Designing a minibinder against a Lactococcus Spx/MgsR family protein

The target was an Spx/MgsR family RNA polymerase-binding regulatory protein from Lactococcus, or possibly one domain of it. The site was a patch of helices and loops, where hydrophobic side chains lay beside exposed backbone. None of these binders was made or assayed, and every structure and outcome was computed.

Target sequence: MINIYYNTKNHGFYRTIEWLEYHQISYDLKPILQLTREDFLKILSLTDNGFEDLFSLKKVHKQAFDIYTMNQLIDYILENPKMLKAPIAFNEKHLLIGYDAGEIRVFLSRNHRKEELKLTKSRINFENT

The starting binder, 63 residues long: MTDEERKEELYKEIYKIMEELMDRLPLKMYSIFAEVFRLKRNSDEHSVEDFEEMLEKLKEMAQ

Folding the sequences together gives this model.
């Protein structure tokens, strides 16, 4: 099950949905205005670089970095969730923001491809010893 | 107690202090929270000692 938050039904949104449907992957779809704190914290935990993966830091005045806490920024985002890049697709382990044909494959078979490659290499090594 | 059980116990304490710090530290310090999330996400690649070091680091920041 992939959770998807969208703002507008833009090009990235339709490409994401088309890809998931082609691969027969289940998804749950919600407007970004329905973003919960629980889901946002989950999304944030899956980023590589924190908030800067999720929106343009130009939208936050530079002096605010010295004054506001992390929770205050989270509160501001939850009151103004349209500031976030969208669509945001995630599950328990993976996050994708916007559409990228290469990166979206993390939802399909990253474990499968990775496991297949590891098993092939391991079988060859063990059988030759 | 296994290393995985010990790491989970330590993470509960780490997370508790992290929640407090999310109300106190300025936003420019957000990188420490990313470090905590990465530690948990990559727990298999980290020792109990790594979790103990993170806990101590957060305790010092909370003083």
């Amino acid at each position: 099950m992939i959770n998807i938050y969208y703002n507008t039904k833009n090009h990235g949104f339709y490409r994401t949905i088309e890809w998931l449907e082609y691969h027969q992957i289940s998804y749950d779809l919600k407007p970004i205005l329905q973003l919960t704190r629980e889901d946002f914290l989950k999304i944030l935990s899956l980023t590589d670089n924190g908030f800067e993966d999720l929106f343009s830091l130009k939208k936050v005045h530079k002096q605010a970095f010295d004054i506001y806490t992390m929770n205050q920024l989270i509160d501001y985002i939850l009151e103004n969730p349209k500031m976030l890049k969208a669509p945001i697709a995630f599950n328990e382990k993976h996050l994708l923001i916007g559409y990228d044909a290469g990166e979206i494959r993390v939802f399909l078979s990253r474990n499968h491809r990775k496991e297949e490659l590891k098993l092939t290499k391991s079988r060859i090594n063990f059988e030759n010893t | 107690m296994t290393d995985e059980e010990r790491k989970e116990e330590l993470y509960k304490e780490i997370y508790k202090i992290m929640e407090e710090l999310m109300d106190r530290l300025p936003l420019k310090m957000y990188s420490i929270f990313a470090e905590v999330f990465r530690l948990k996400r990559n727990s298999d690649e980290h020792s109990v000692e790594d979790f103990e070091e993170m806990l101590e680091k957060l305790k010092e920041m909370a003083q």

At the start, the binder's first helix set M22 against target M70 and N71, while its D23 hydrogen-bonded to N71. In the following loop, L27 lay against target F51, F65 and L73, and K28 formed a salt bridge with target D66. The second helix brought Y30, F33 and F37 to target F51, M70 and S45 respectively, and its R41 bonded to the S45 backbone. All edits were to the binder, each mutant being built on the best design so far, the current lead.

The first mutant, E19D/D23H/F37Y, was a poorer predicted binder. Binder E19 had grazed target N71, D23 had bonded to it, and F37 had rested on target S45. The mutant could not be placed reliably, leaving the cause unclear.

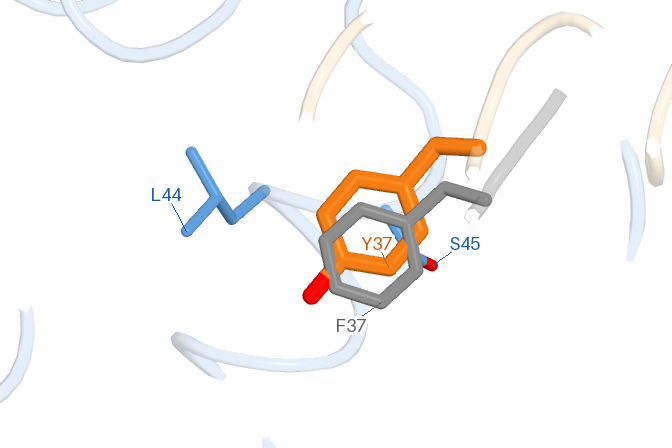
F37Y near target L44 and S45, with the old side chain gray, the new one orange and target residues blue. Only one of the repeated predictions is pictured each time, with dashes for its possible hydrogen bonds; some don't hold up in repeat predictions, and the text doesn't count them.

Y30E left predicted affinity about the same and was not kept. Glutamate lay against target F51 as tyrosine had, suggesting that this contact did not require a ring.

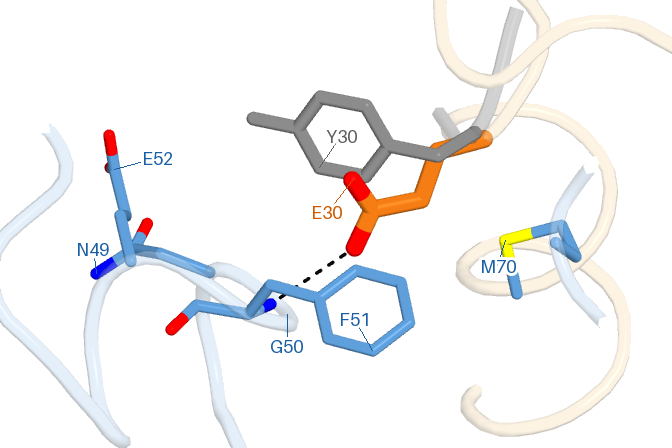
Y30E beside target G50, F51 and M70.

With L27V, predicted affinity increased, and this mutant became the current lead. Valine kept leucine's contacts with target F51, F65 and L73, and its backbone bonds to F65 and Y68. Binder L25 and Y30 gained hydrogen bonds to the backbone of target M70 and L44 respectively, although M22 and K28 lost some packing. The shorter, branched side chain may have seated the loop better.

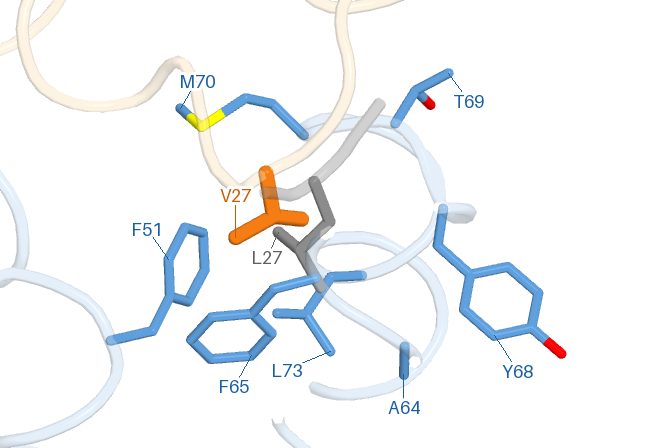
L27V among target F51, F65, Y68 and L73.

Predicted affinity decreased with L25F/V27A/F33Y. Alanine no longer reached target F51, and phenylalanine at binder position 25 lost the backbone bond to target M70, while Y33 still touched that methionine. Either loss in the loop could have been responsible.

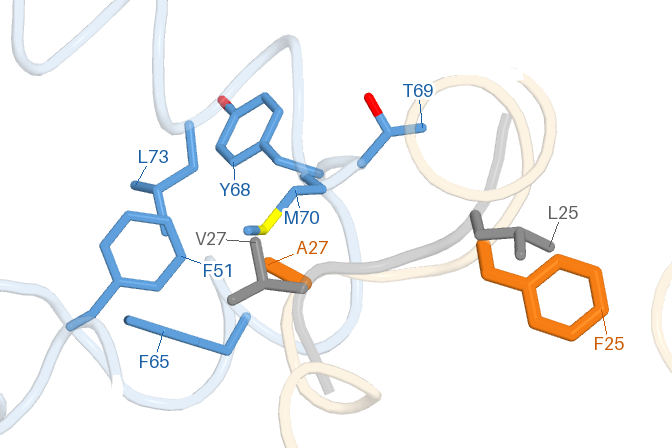
V27A and L25F near target F51, F65 and M70.

E19D/D23Q/L25F/Y30N gave a far poorer predicted binder. In the current lead, D23, L25 and Y30 hydrogen-bonded to target N71, M70 and L44 respectively. Disturbing several anchors together may have been too much, but there was no dependable model of the mutant complex to check.

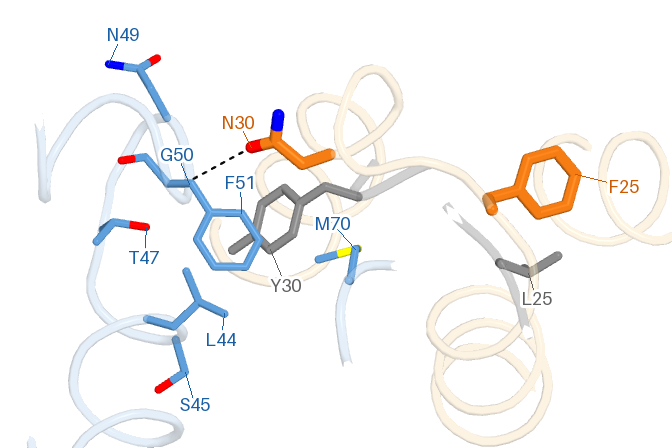
Y30N and L25F near target L44, G50 and M70.

Y30E, now on the V27 background, again made little difference to predicted affinity and was set aside. Tyrosine's hydrogen bond to the backbone of target L44 gave way to one from glutamate to the F51 backbone, apparently an even trade.

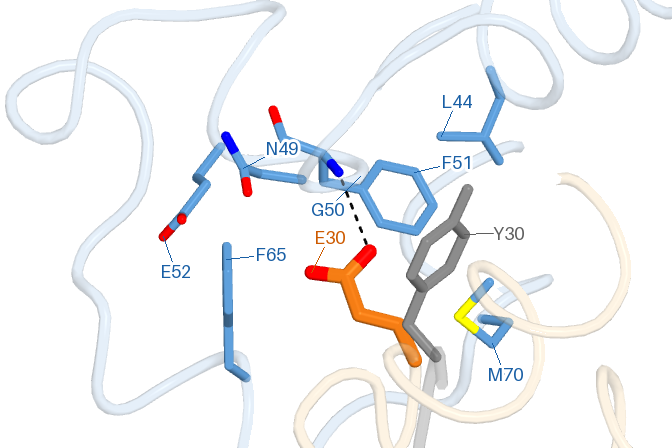
Y30E among target L44, G50, F51 and M70.

P26V sharply decreased predicted affinity. The binder's loop proline had leaned on target D66, and the mutant found no convincing position. Because proline restricts the backbone, it plausibly held the loop in shape for pairing with the target.

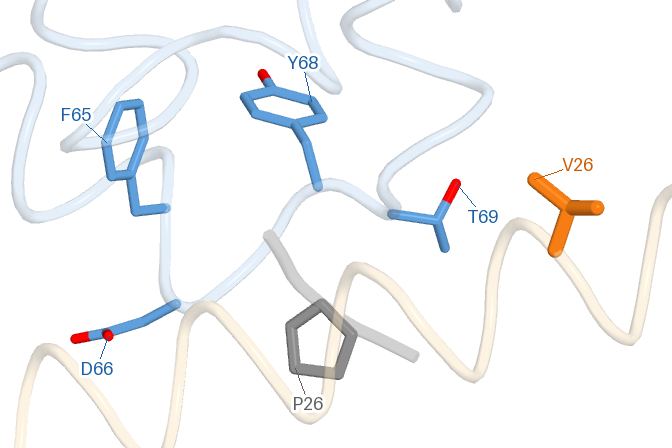
P26V near target F65 and D66, with the mutant laid onto the earlier design's pose.

D23Q/L25Q/K28Y was a much poorer predicted binder. The original residues had bonded to target N71 and to the backbone of M70 and F65. With no trustworthy pose for the mutant, the damage could not be traced to one edit.

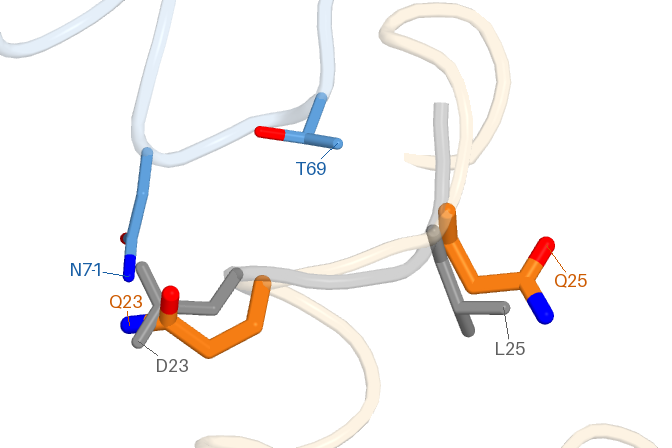
L25Q and D23Q beside target T69 and N71.

M22F/K28S/A34M increased predicted affinity and became the current lead. Binder F22 kept its backbone bonds and extended its packing from target M70 to N71 and I74, as a broad hydrophobic ring can. The small hydroxyl of binder S28 added hydrogen bonds to target D66 and the F65 backbone. Binder M34 brushed the surface around target G50, where alanine had made no lasting contact, while binder Y30 lost its hold on target L44. No edit could be credited alone.

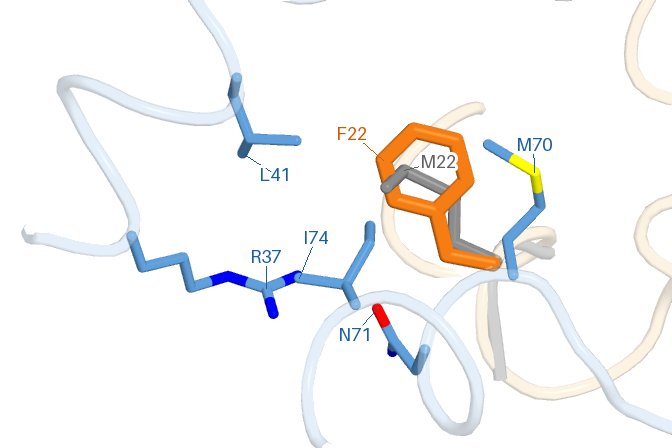
M22F near target M70, N71 and I74.

Predicted affinity held steady with Y30A, which was not adopted. By then the tyrosine only skimmed target N49, G50 and M70, so there was probably little to lose, and alanine still met M70.

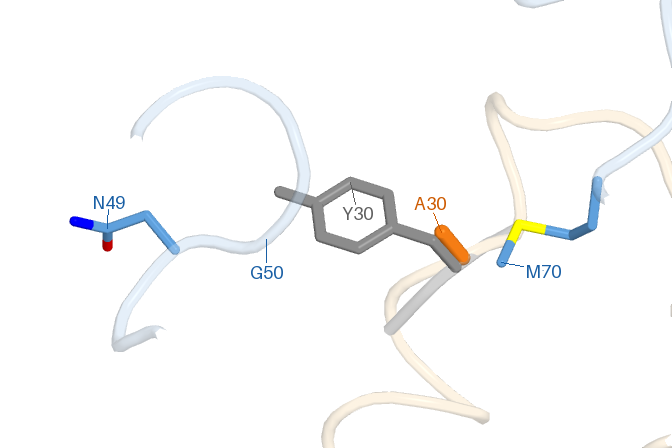
Y30A beside target N49, G50 and M70.

E19S was about as good a predicted binder as the current lead, which stayed in place. Glutamate had only grazed target L41 and N71, and serine grazed N71. New contacts elsewhere, including a bond from binder R38 to the backbone of target D48, brought no evident benefit.

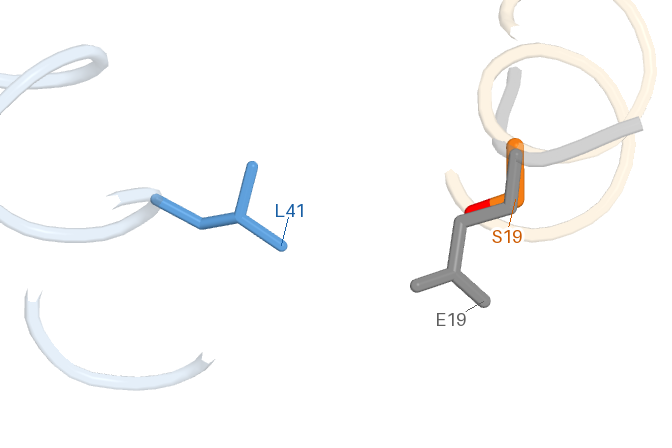
E19S near target L41.

F22L/V27A/F33Y/M34Q decreased predicted affinity. Leucine lost the ring's packing against target N71 and I74, and alanine lost valine's against target F51, Y68 and M70. Binder Y33 added contacts with target L41 and L44, and Q34 bonded to target L44 and T47. Those gains along the second helix seemingly could not repay the thinner packing at positions 22 and 27.

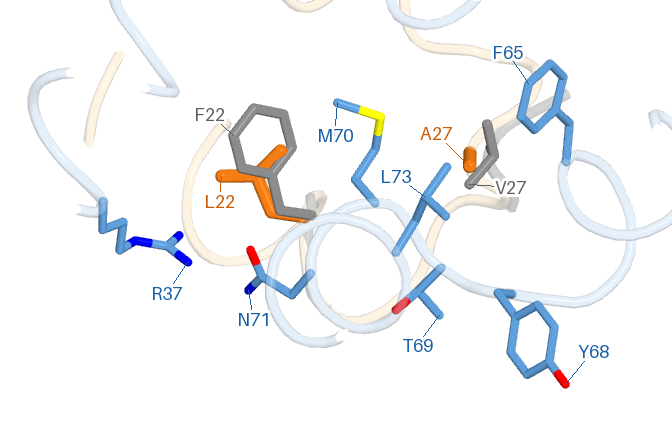
V27A and F22L near target F65, M70, N71 and L73.

Y30E, tried on the background containing F22, S28 and M34, was a better predicted binder and became the current lead. A loosely engaged tyrosine gave way to a glutamate that lay against target G50 and M70 and hydrogen-bonded to the F51 backbone. A carboxylate suits an exposed backbone amide, and here no bond to target L44 had to be surrendered. That was at most a partial explanation, since the starting tyrosine had also lacked that bond.

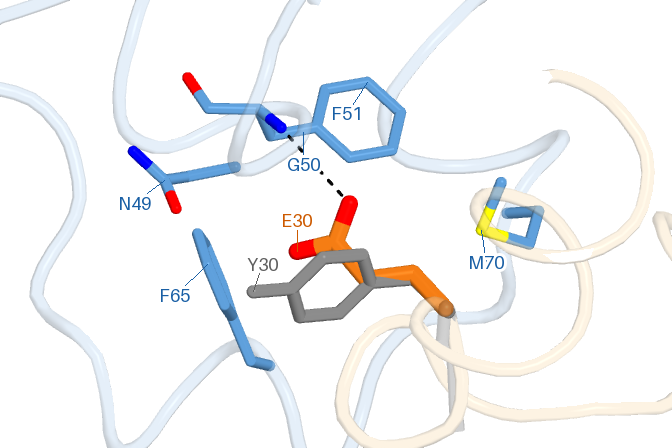
Y30E among target N49, G50, F51 and M70.

With D23R/L25M/F33V/K57R, predicted affinity increased, and all four edits were carried forward. Binder M25 added packing against target M70 to its backbone bond, and the smaller V33 still reached M70. Binder R23 gave up aspartate's bond to target N71, while position 57, in the third helix, stayed clear of the target. Elsewhere, binder F37 gained target L44 and binder R38 bonded to the backbone of target D48, though F22 and S28 each lost a hydrogen bond. The benefit may have come from this overall resettling.

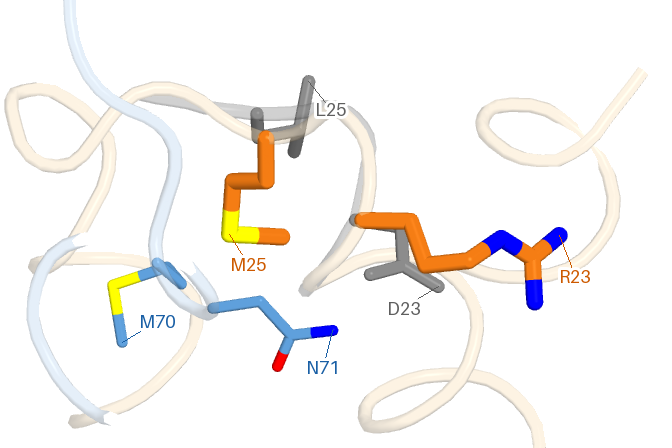
L25M and D23R beside target M70 and N71.

F22Y/E30F/V33A/R41K produced a large decrease in predicted affinity. Binder Y22 lost packing against target N71 and I74, F30 made hydrophobic contacts but lost the bond to target F51, and A33 fell short of target M70. Binder R41 had bonded to the backbone of target S45, L46 and T47, whereas lysine merely brushed target K93. Any of these losses could have contributed.

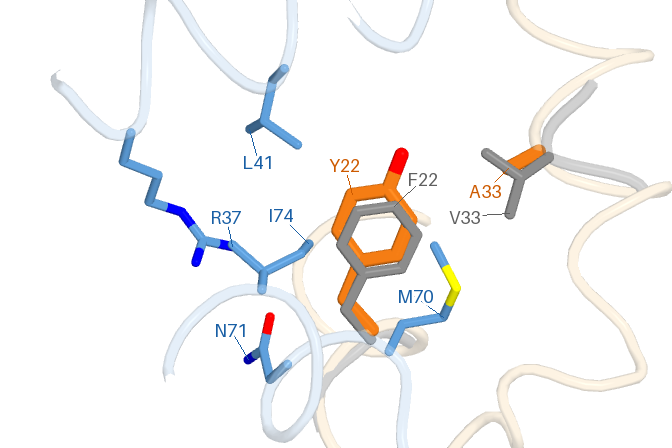
F22Y and V33A near target L41, M70, N71 and I74.

R41F alone made a far poorer predicted binder, which could not be positioned with confidence. Arginine can donate hydrogen bonds to several backbone carbonyls at once, and a phenyl ring can donate none, so the edit probably removed an anchor at target S45, L46 and T47.

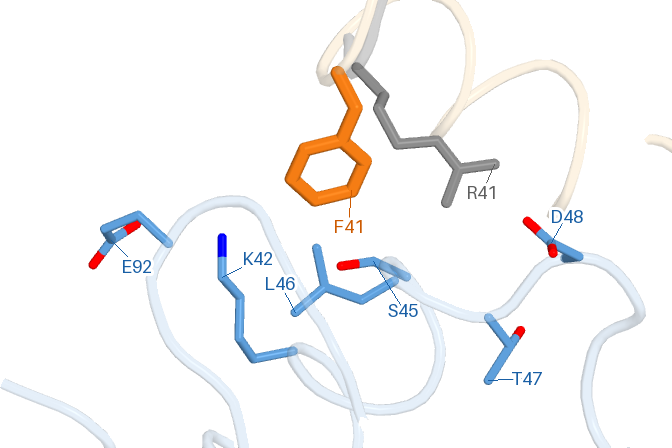
R41F near target S45, L46 and T47, with the mutant laid onto the earlier design's pose.

Predicted affinity decreased steeply with E19K. Binder E19 had by then formed a salt bridge with target R37. The mutant took a different pose, with lysine bonded to the backbone of target S45 and T47. Repulsion from R37 was a likely cause, consistent with neutral serine having been tolerated before the bridge formed.

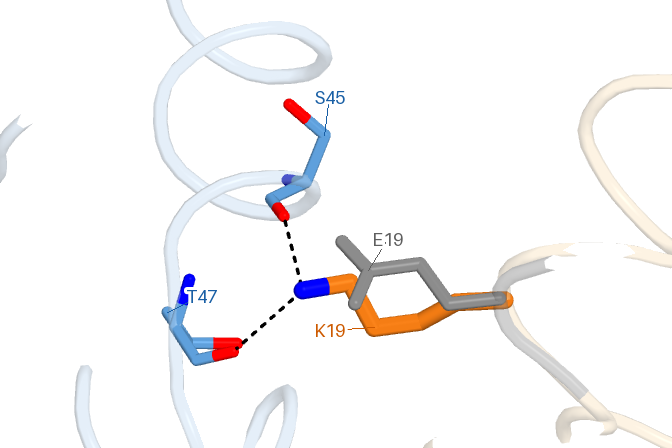
E19K near target S45 and T47, with the old binder laid onto the new pose.

The best design overall carried M22F/D23R/L25M/L27V/K28S/Y30E/F33V/A34M/K57R. It was a far better predicted binder than the start, with a confidently modelled interface.

Final sequence: MTDEERKEELYKEIYKIMEELFRRMPVSMESIVMEVFRLKRNSDEHSVEDFEEMLERLKEMAQ

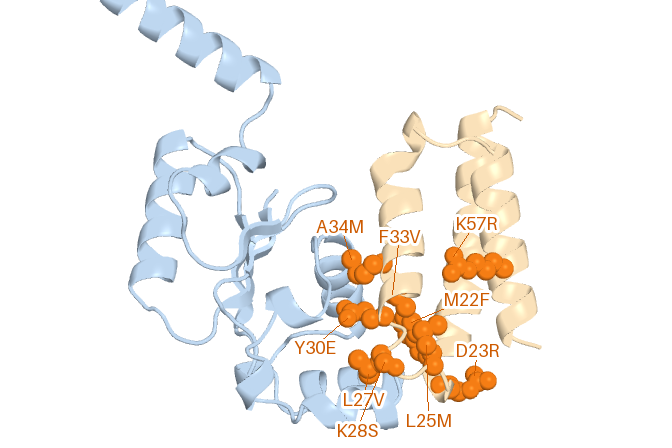
The whole final complex, with the target pale blue, the binder pale orange and side chains that differ from the start as orange spheres.

The predictions favored a binder loop that paired with the backbone of target F65, Y68 and M70, with proline at binder position 26 and a compact, hydrophobic valine at 27. Around target M70 they favored nonpolar binder residues, F22, M25 and V33, and beside target D66 the small, polar S28, although each of these arrived with other edits. The preferred polar anchors on the binder were R41 for the target backbone from S45 to T47, E19 opposite target R37, and, depending on its background, E30 for the backbone of target F51. The clearest things to avoid were valine at 26, phenylalanine at 41 and a positive charge at 19. Alanine at 27, phenylalanine at 25 and leucine or tyrosine at 22 also looked unfavorable, but were seen only in combinations.